# Fitting a nanobody to a hydrophobic patch with charged edges

How can a binder cover exposed leucines and isoleucines while accommodating the lysines and aspartate beside them? That is the problem posed by a largely helical site on the DUF4907 domain-containing protein of Flavobacterium sp. 9R. All structures and binding outcomes here are predictions from modeled complexes, not measurements.

Target sequence: MIINVLTKNCWQNGQQFLKIKYKNGLPALVFAFFLYACSPKKEYQLETIKVNNGWGYTITLGDKTIIKQTIIPVISKEKSFETEKDALKLGTLVVDKLNHDLSPTITKKDIILLAIKI

Starting nanobody: EVQLVESGGGLVQPGGSLRLSCAASGGTLSGSNMGWFRQAPGKEREFVAAIALDEPLTAYADSVKGRFTISADNSKNTAYLQMNSLKPEDTAVYYCAKGRMFRAYDWGQGTLVTVSS

Modelled complex:
């Protein structure tokens, strides 16, 4: 079961590469290609946190916290999220950006369209 | 479920003005904020403007700042886009959107704006 999931991603890329006719000098290229094709999936974890007068969130990858957001970004006030729901909304957008290899930068558009209470 | 209907598009000369409307039905705009996007032929849909209905916060794309003004009338359940000093590069189908969680939006069907001599 576990082998089938890992082999599926690597198998598709490996099968395309194995169809190529090459000489002995290609083992290094094949090895490098397998390393590239078999990269592990990113798994970002989002958790909301209670702070003094509001909410924030953390995003972790593996054992490392990569983002800790305790205030609402891109507004002039230093204000935490009023509700856990608002922190979750914005944290989920950040995770979605990271999952698509986009910058996690938040804009005023994001705050408005998510209806974050400010 | 909220349904969004855009109107006010048409043909206009460069330097002219148009006002787009986005009427919401099947729900209220209160508690949700509104945005405008546009898509020119062969191009990706791009952000134009957004407004928070309960707070005085707006955002605009750099290409429209100073020329376009977003507003809303909660009593009419309608958002507006005033477009002044129109340029040929503003030609596009304009969509209003109501934000949901993440990057999901409820979209209208669009209204065509053509800026041409």
């Amino acid at each position: 079961m576990i082998i089938n999931v890992l082999t599926k991603n690597c198998w598709q890329n490996g099968q395309q590469f194995l169809k190529i006719k090459y000489k002995n000098g290609l083992p290094a290229l094949v090895f490098a290609f397998f390393l590239y094709a078999c990269s592990p999936k990113k798994e970002y974890q989002l958790e909301t946190i209670k702070v003094n007068n509001g909410w924030g969130y953390t995003i972790t990858l593996g054992d490392k916290t990569i983002i800790k957001q305790t205030i609402i970004p891109v507004i002039s006030k230093e204000k935490s999220f009023e509700t856990e729901k608002d922190a979750l909304k914005l944290g989920t957008l950040v995770v979605d950006k990271l999952n698509h290899d986009l910058s996690p930068t938040i804009t005023k558009k994001d705050i408005i369209l998510l209806a974050i209470k400010i | 479920e909220v349904q969004l209907v855009e109107s006010g598009g048409g043909l206009v000369q460069p330097g002219g003005s148009l006002r787009l409307s986005c009427a919401a039905s099947g729900g209220t705009l209160s508690g949700s904020n509104m945005g405008w996007f546009r898509q020119a032929p062969g191009k990706e849909r791009e952000f134009v403007a957004a407004i928070a209905l309960d707070e005085p916060l707006t955002a605009y794309a750099d290409s429209v700042k100073g020329r376009f003004t977003i507003s809303a009338d909660n009593s009419k359940n309608t958002a507006y886009l005033q477009m002044n000093s129109l340029k040929p590069e503003d030609t596009a189908v304009y969509y209003c959107a109501k934000g949901r969680m993440f990057r999901a939006y409820d979209w209208g069907q669009g209204t065509l704006v053509t800026v041409s001599s």

Numbering is sequential along each chain and follows no antibody scheme. Each variant alters the current lead, the best nanobody so far.

## The surface facing target Ile112 and Leu113

What does A50R+L57Y do? In CDR2, Ala50 rests against target Ile112 and Leu113, and Leu57 against target Lys108 and Ile112.

Result: The variant is predicted to bind more weakly than the starting nanobody. It has no reliable pose; the larger side chains may crowd the helix.

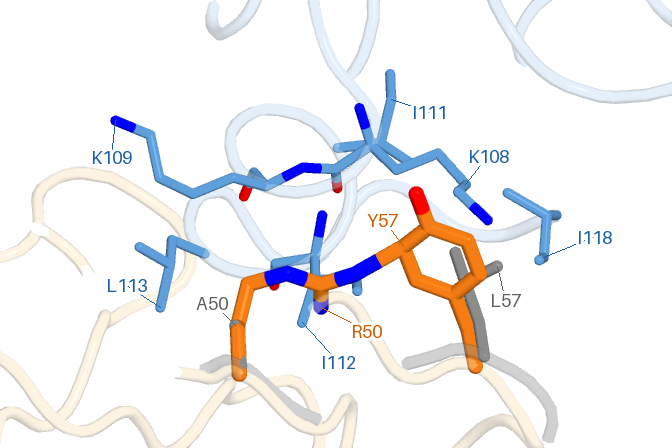
A50R+L57Y overlaid on the earlier pose, with old side chains gray, new ones orange, and target residues including Lys108, Ile112 and Leu113 blue. These views use one predicted model apiece and draw its polar contacts as dashes; a bond that most other predictions lack is treated as absent in the text.

How does A50L+T58W+R103Y+Y105W fare? Besides Ala50, it replaces Thr58, which grazes target Lys108 and Ile112; Arg103, which touches target Leu93 and forms a salt bridge with Asp96; and Tyr105, which meets target Leu113.

Result: The set is predicted to diminish binding. Added bulk is a possible cause, but the geometry is uncertain.

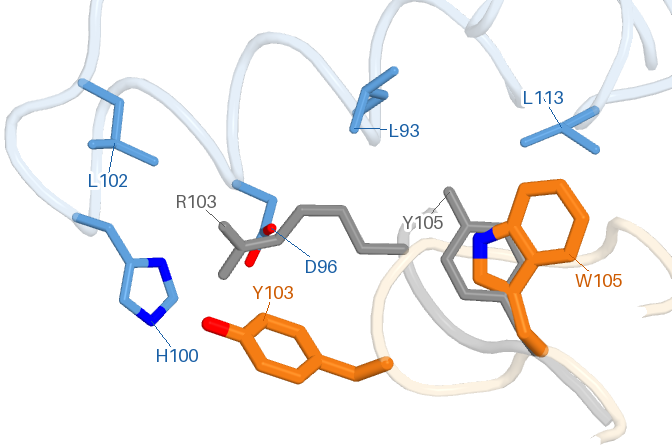
R103Y+Y105W overlaid on the earlier pose, near target Leu93, Asp96 and Leu113.

What about R100T, where the CDR3 arginine only brushes target Leu113 and Leu114?

Result: It is predicted to be deleterious. No dependable pose emerges, and such faint contacts do not explain the loss.

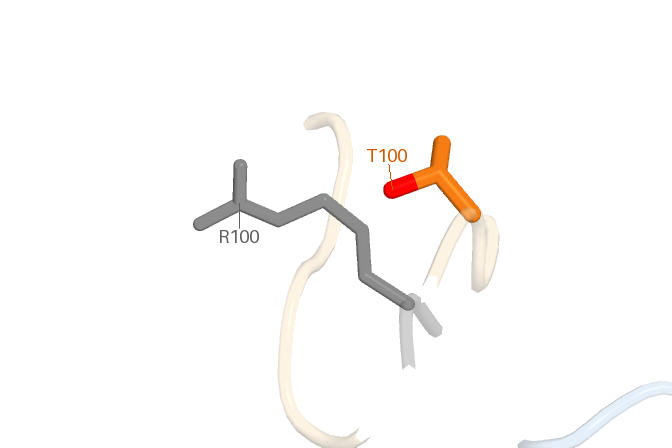
R100T, with no target residue close enough to draw.

What happens with G35R? This CDR1 glycine lies just within reach of target Leu113.

Result: Weaker binding is predicted, so the starting nanobody remains the current lead. The arginine's placement is unresolved, but it may lack room.

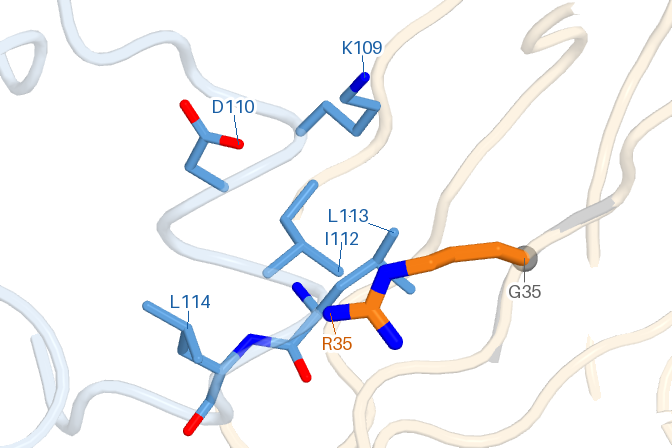
G35R overlaid on the earlier pose, near target Ile112, Leu113 and Leu114.

## The CDR2 and CDR3 flanks

What follows from A52N+F102V? Binder Ala52 contacts target Ile112, while Phe102 leans on target Thr92.

Result: The pair is predicted to boost binding and is carried forward. Asn52 keeps the Ile112 contact, and Val102 reaches target Thr92, Leu93 and Asp96. The compact valine may sit better against that helix, though neither substitution is tested alone.

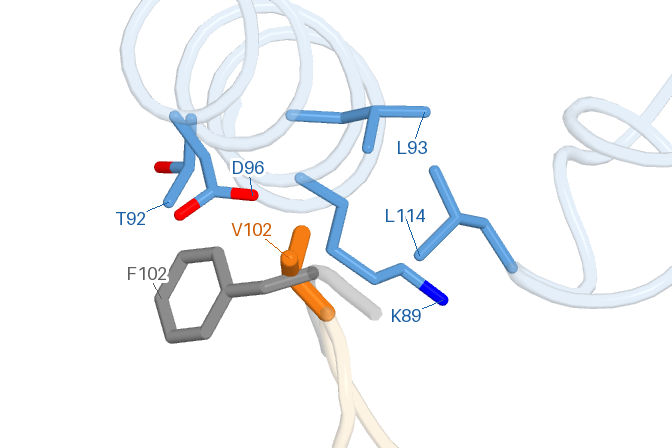
F102V beside target Thr92, Leu93 and Asp96.

How does the complex respond to N52D+M101Q+R103K+Y105L? Binder Asn52 touches target Ile112, Met101 skims target Leu114, Arg103 pairs with target Asp96, and Tyr105 covers target Leu113.

Result: These substitutions are predicted to destabilize it greatly, leaving no trustworthy pose. A charge beside Ile112 or the missing aromatic ring could contribute.

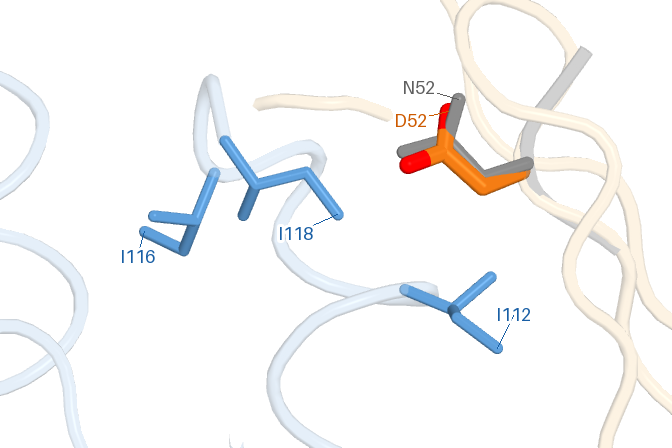
N52D overlaid on the earlier pose, near target Ile112, Ile116 and Ile118.

What is the effect of L57S? The leucine lies against target Lys108 and Ile112.

Result: The variant is predicted to bind much more weakly. Its pose is uncertain, but serine is probably too short and polar to cover the isoleucine and the lysine's hydrocarbon stem.

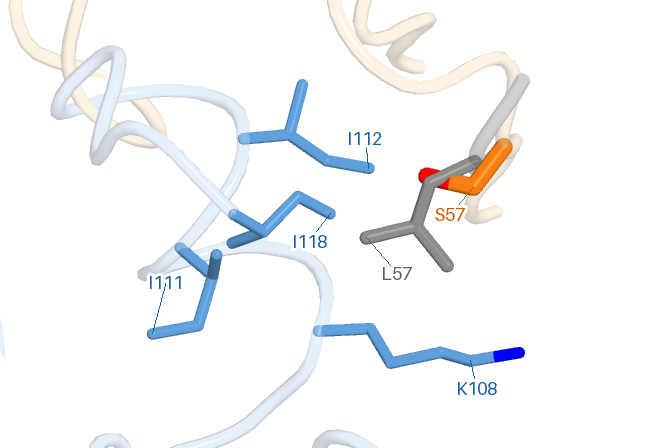
L57S overlaid on the earlier pose, near target Lys108 and Ile112.

And E55V? This CDR2 glutamate sits against Ile118, the target's last residue.

Result: The variant is predicted to bind much more tightly and becomes the current lead. Val55 keeps the Ile118 contact, while binder Asn33 gains target Leu113 and Asn52 leaves target Ile112. A nonpolar side chain likely suits Ile118 better than a carboxylate, which is costly to shield from water.

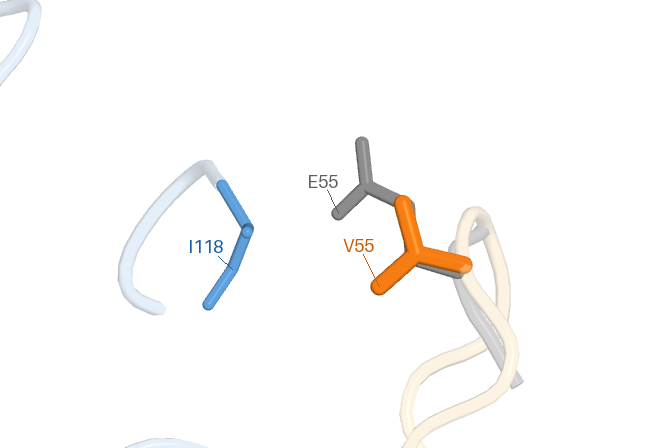
E55V beside target Ile118.

## The loops around target Asp96 and Ile112 to Ala115

What does N33S change? In CDR1, Asn33 now rests on target Ile112 and Leu113.

Result: It is predicted to diminish binding sharply. Yet Ser33 still touches Ile112 and hydrogen-bonds to the backbone of both residues, and binder Thr58 gains a backbone hydrogen bond to target Lys108. These contacts do not account for the loss.

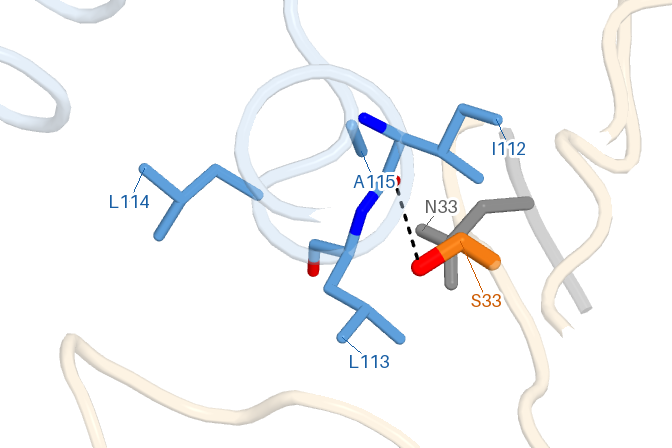
N33S beside target Ile112, Leu113 and Ala115.

How does R103L fare? The arginine lies against target Asp96 and forms a salt bridge with it.

Result: The substitution is predicted to be strongly deleterious, with no clear pose. In this background, leucine probably gains too little to offset the lost charge pair.

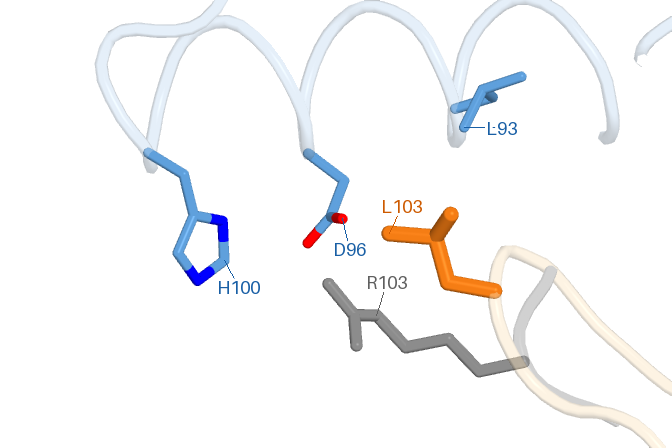
R103L beside target Leu93, Asp96 and His100.

What comes of G99P, at a CDR3 glycine that scarcely meets target Leu113 and Ala115?

Result: Much weaker binding is predicted. Pro99 contacts target Leu113, and Val102 reaches target Lys89. Binder Asn33 trades its Leu113 contact for a hydrogen bond to the Ile112 backbone, and Thr58 again bonds to target Lys108. The contacts offer no clear explanation.

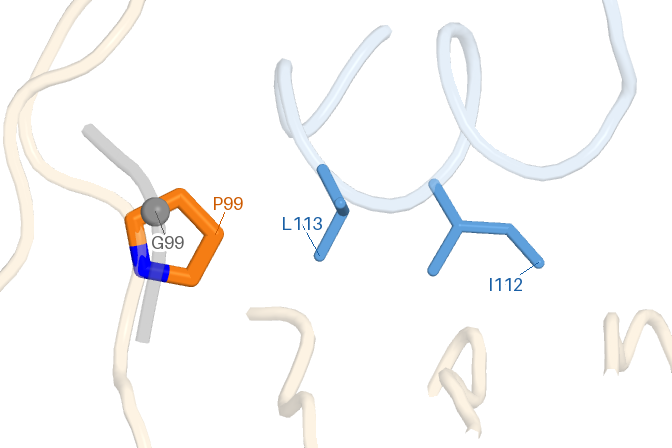
G99P beside target Ile112 and Leu113.

What about G31P+A59Q+G99L+Y105A? Both binder glycines graze target Ala115, and Gly99 also brushes Leu113. Binder Ala59 meets target Lys108 and Lys109, and Tyr105 meets target Leu113.

Result: The combination is predicted to destabilize the complex severely. It cannot be placed reliably, though stripping the tyrosine ring from Leu113 may play a part.

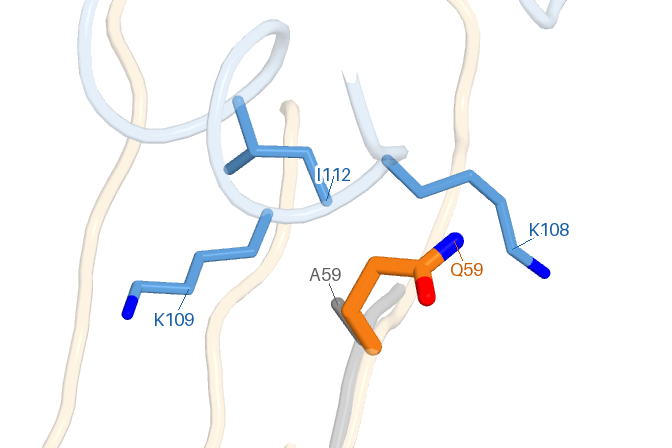
A59Q overlaid on the earlier pose, near target Lys108, Lys109 and Ile112.

What does N33S+P56G+G99P+R103L do? Binder Asn33 touches target Ile112 and Leu113, Pro56 has no lasting contact, Gly99 skims target Leu113 and Ala115, and Arg103 pairs with target Asp96.

Result: The set is predicted to be beneficial and gives the new current lead, although three of its substitutions are predicted to be strongly deleterious alone. Ser33 hydrogen-bonds to the target's Ile112 backbone and touches Ile112 and Ala115. Pro99 meets target Leu113 and Ala115, and Leu103 meets target Leu93. Binder Val102 adds target Lys89 and Leu114, and Thr58 gains its backbone hydrogen bond to target Lys108. The loops may adjust together, perhaps helped by a flexible Gly56, but no variant isolates that glycine.

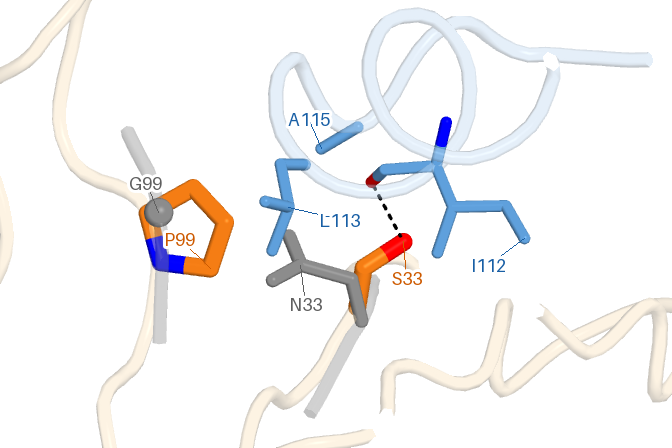
N33S+G99P beside target Ile112, Leu113 and Ala115.

## Contacts along the target helices

What happens with T58S+V102R? Binder Thr58 bonds through its backbone to target Lys108, and Val102 nestles among target Lys89, Thr92, Leu93 and Leu114.

Result: The variant is predicted to bind far more weakly. Ser58 preserves the hydrogen bond, whereas Arg102 makes no persistent contact. A long cation plausibly fits this niche poorly, though the two effects are not separated.

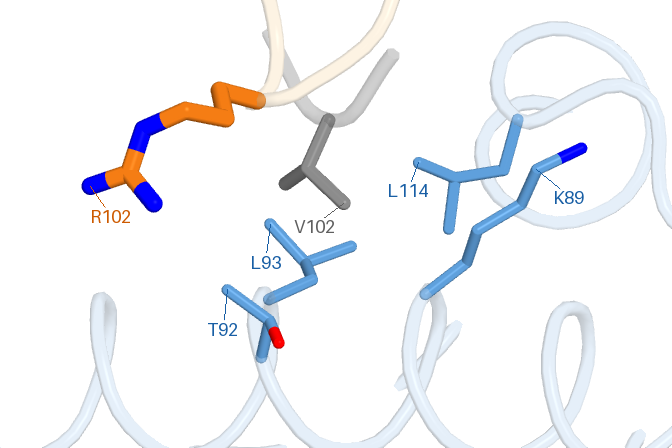
V102R beside target Lys89, Thr92, Leu93 and Leu114.

How does A59Q+Y105V compare? Binder Ala59 adjoins target Lys108 and Lys109, and Tyr105 lies on target Leu113.

Result: The pair is predicted to diminish binding greatly, and its pose is unresolved. Glutamine may crowd the lysines, or valine may fall short of Leu113.

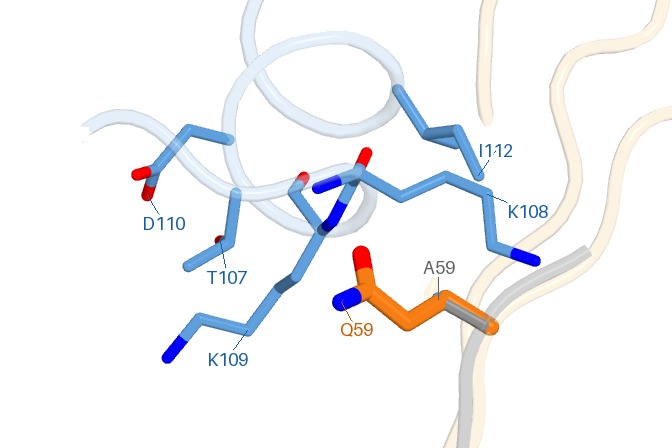
A59Q overlaid on the earlier pose, near target Lys108, Lys109 and Asp110.

What is the effect of P99G? The proline contacts target Leu113 and Ala115.

Result: Restoring glycine is predicted to be highly deleterious. Gly99 only grazes Leu113, although binder Ser33 gains a hydrogen bond to that residue's backbone and Leu103 reaches target Asp96. Proline's packing or rigidity appears valuable here, so its effect seems to depend on the accompanying substitutions.

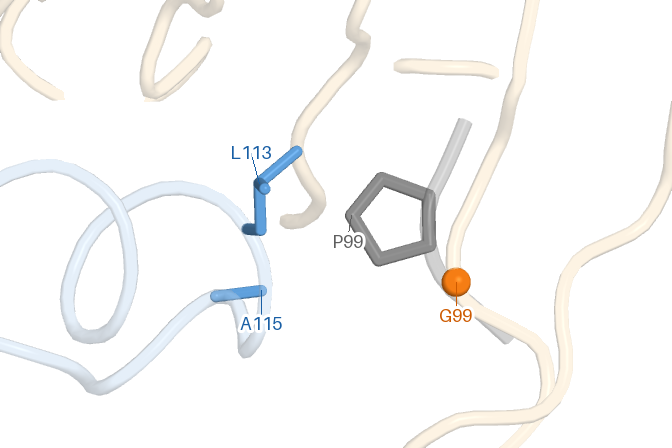
P99G beside target Leu113 and Ala115.

## The whole interface

The best design overall carries N33S+A52N+E55V+P56G+G99P+F102V+R103L. It is predicted to bind much more tightly than the starting nanobody, with a confidently modeled interface.

Final nanobody: EVQLVESGGGLVQPGGSLRLSCAASGGTLSGSSMGWFRQAPGKEREFVAAINLDVGLTAYADSVKGRFTISADNSKNTAYLQMNSLKPEDTAVYYCAKPRMVLAYDWGQGTLVTVSS

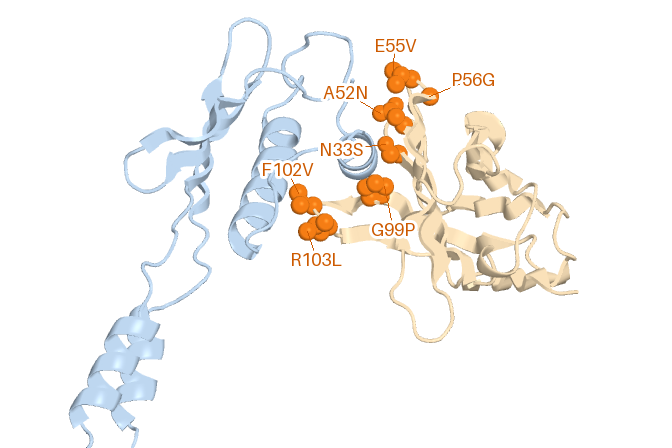
The final complex, with the target pale blue, the binder pale orange and the substituted side chains as orange spheres.

The predictions favor a close, mostly nonpolar cover over target Ile112, Leu113 and the neighboring lysines. The binder supplies it with aromatic Phe37, Phe47 and Tyr105, small Ala50 and Ala59, and aliphatic Leu57, supported by hydrogen bonds from Ser33 and the Thr58 backbone. Compact Val102 suits the niche by target Leu93. Valine is also strongly favored over glutamate at binder position 55, although it is not among the final design's main contacts.

Binder Ser33, Gly56, Pro99 and Leu103 are favored as a set; Ser33, Pro99 or Leu103 introduced alone is disfavored. The predictions also argue against arginine at binder position 35, serine at 57 and threonine at 100. Less certainly, since the evidence comes from combined substitutions, they discourage bulk at 50 and 59, arginine at 102 and replacing Tyr105.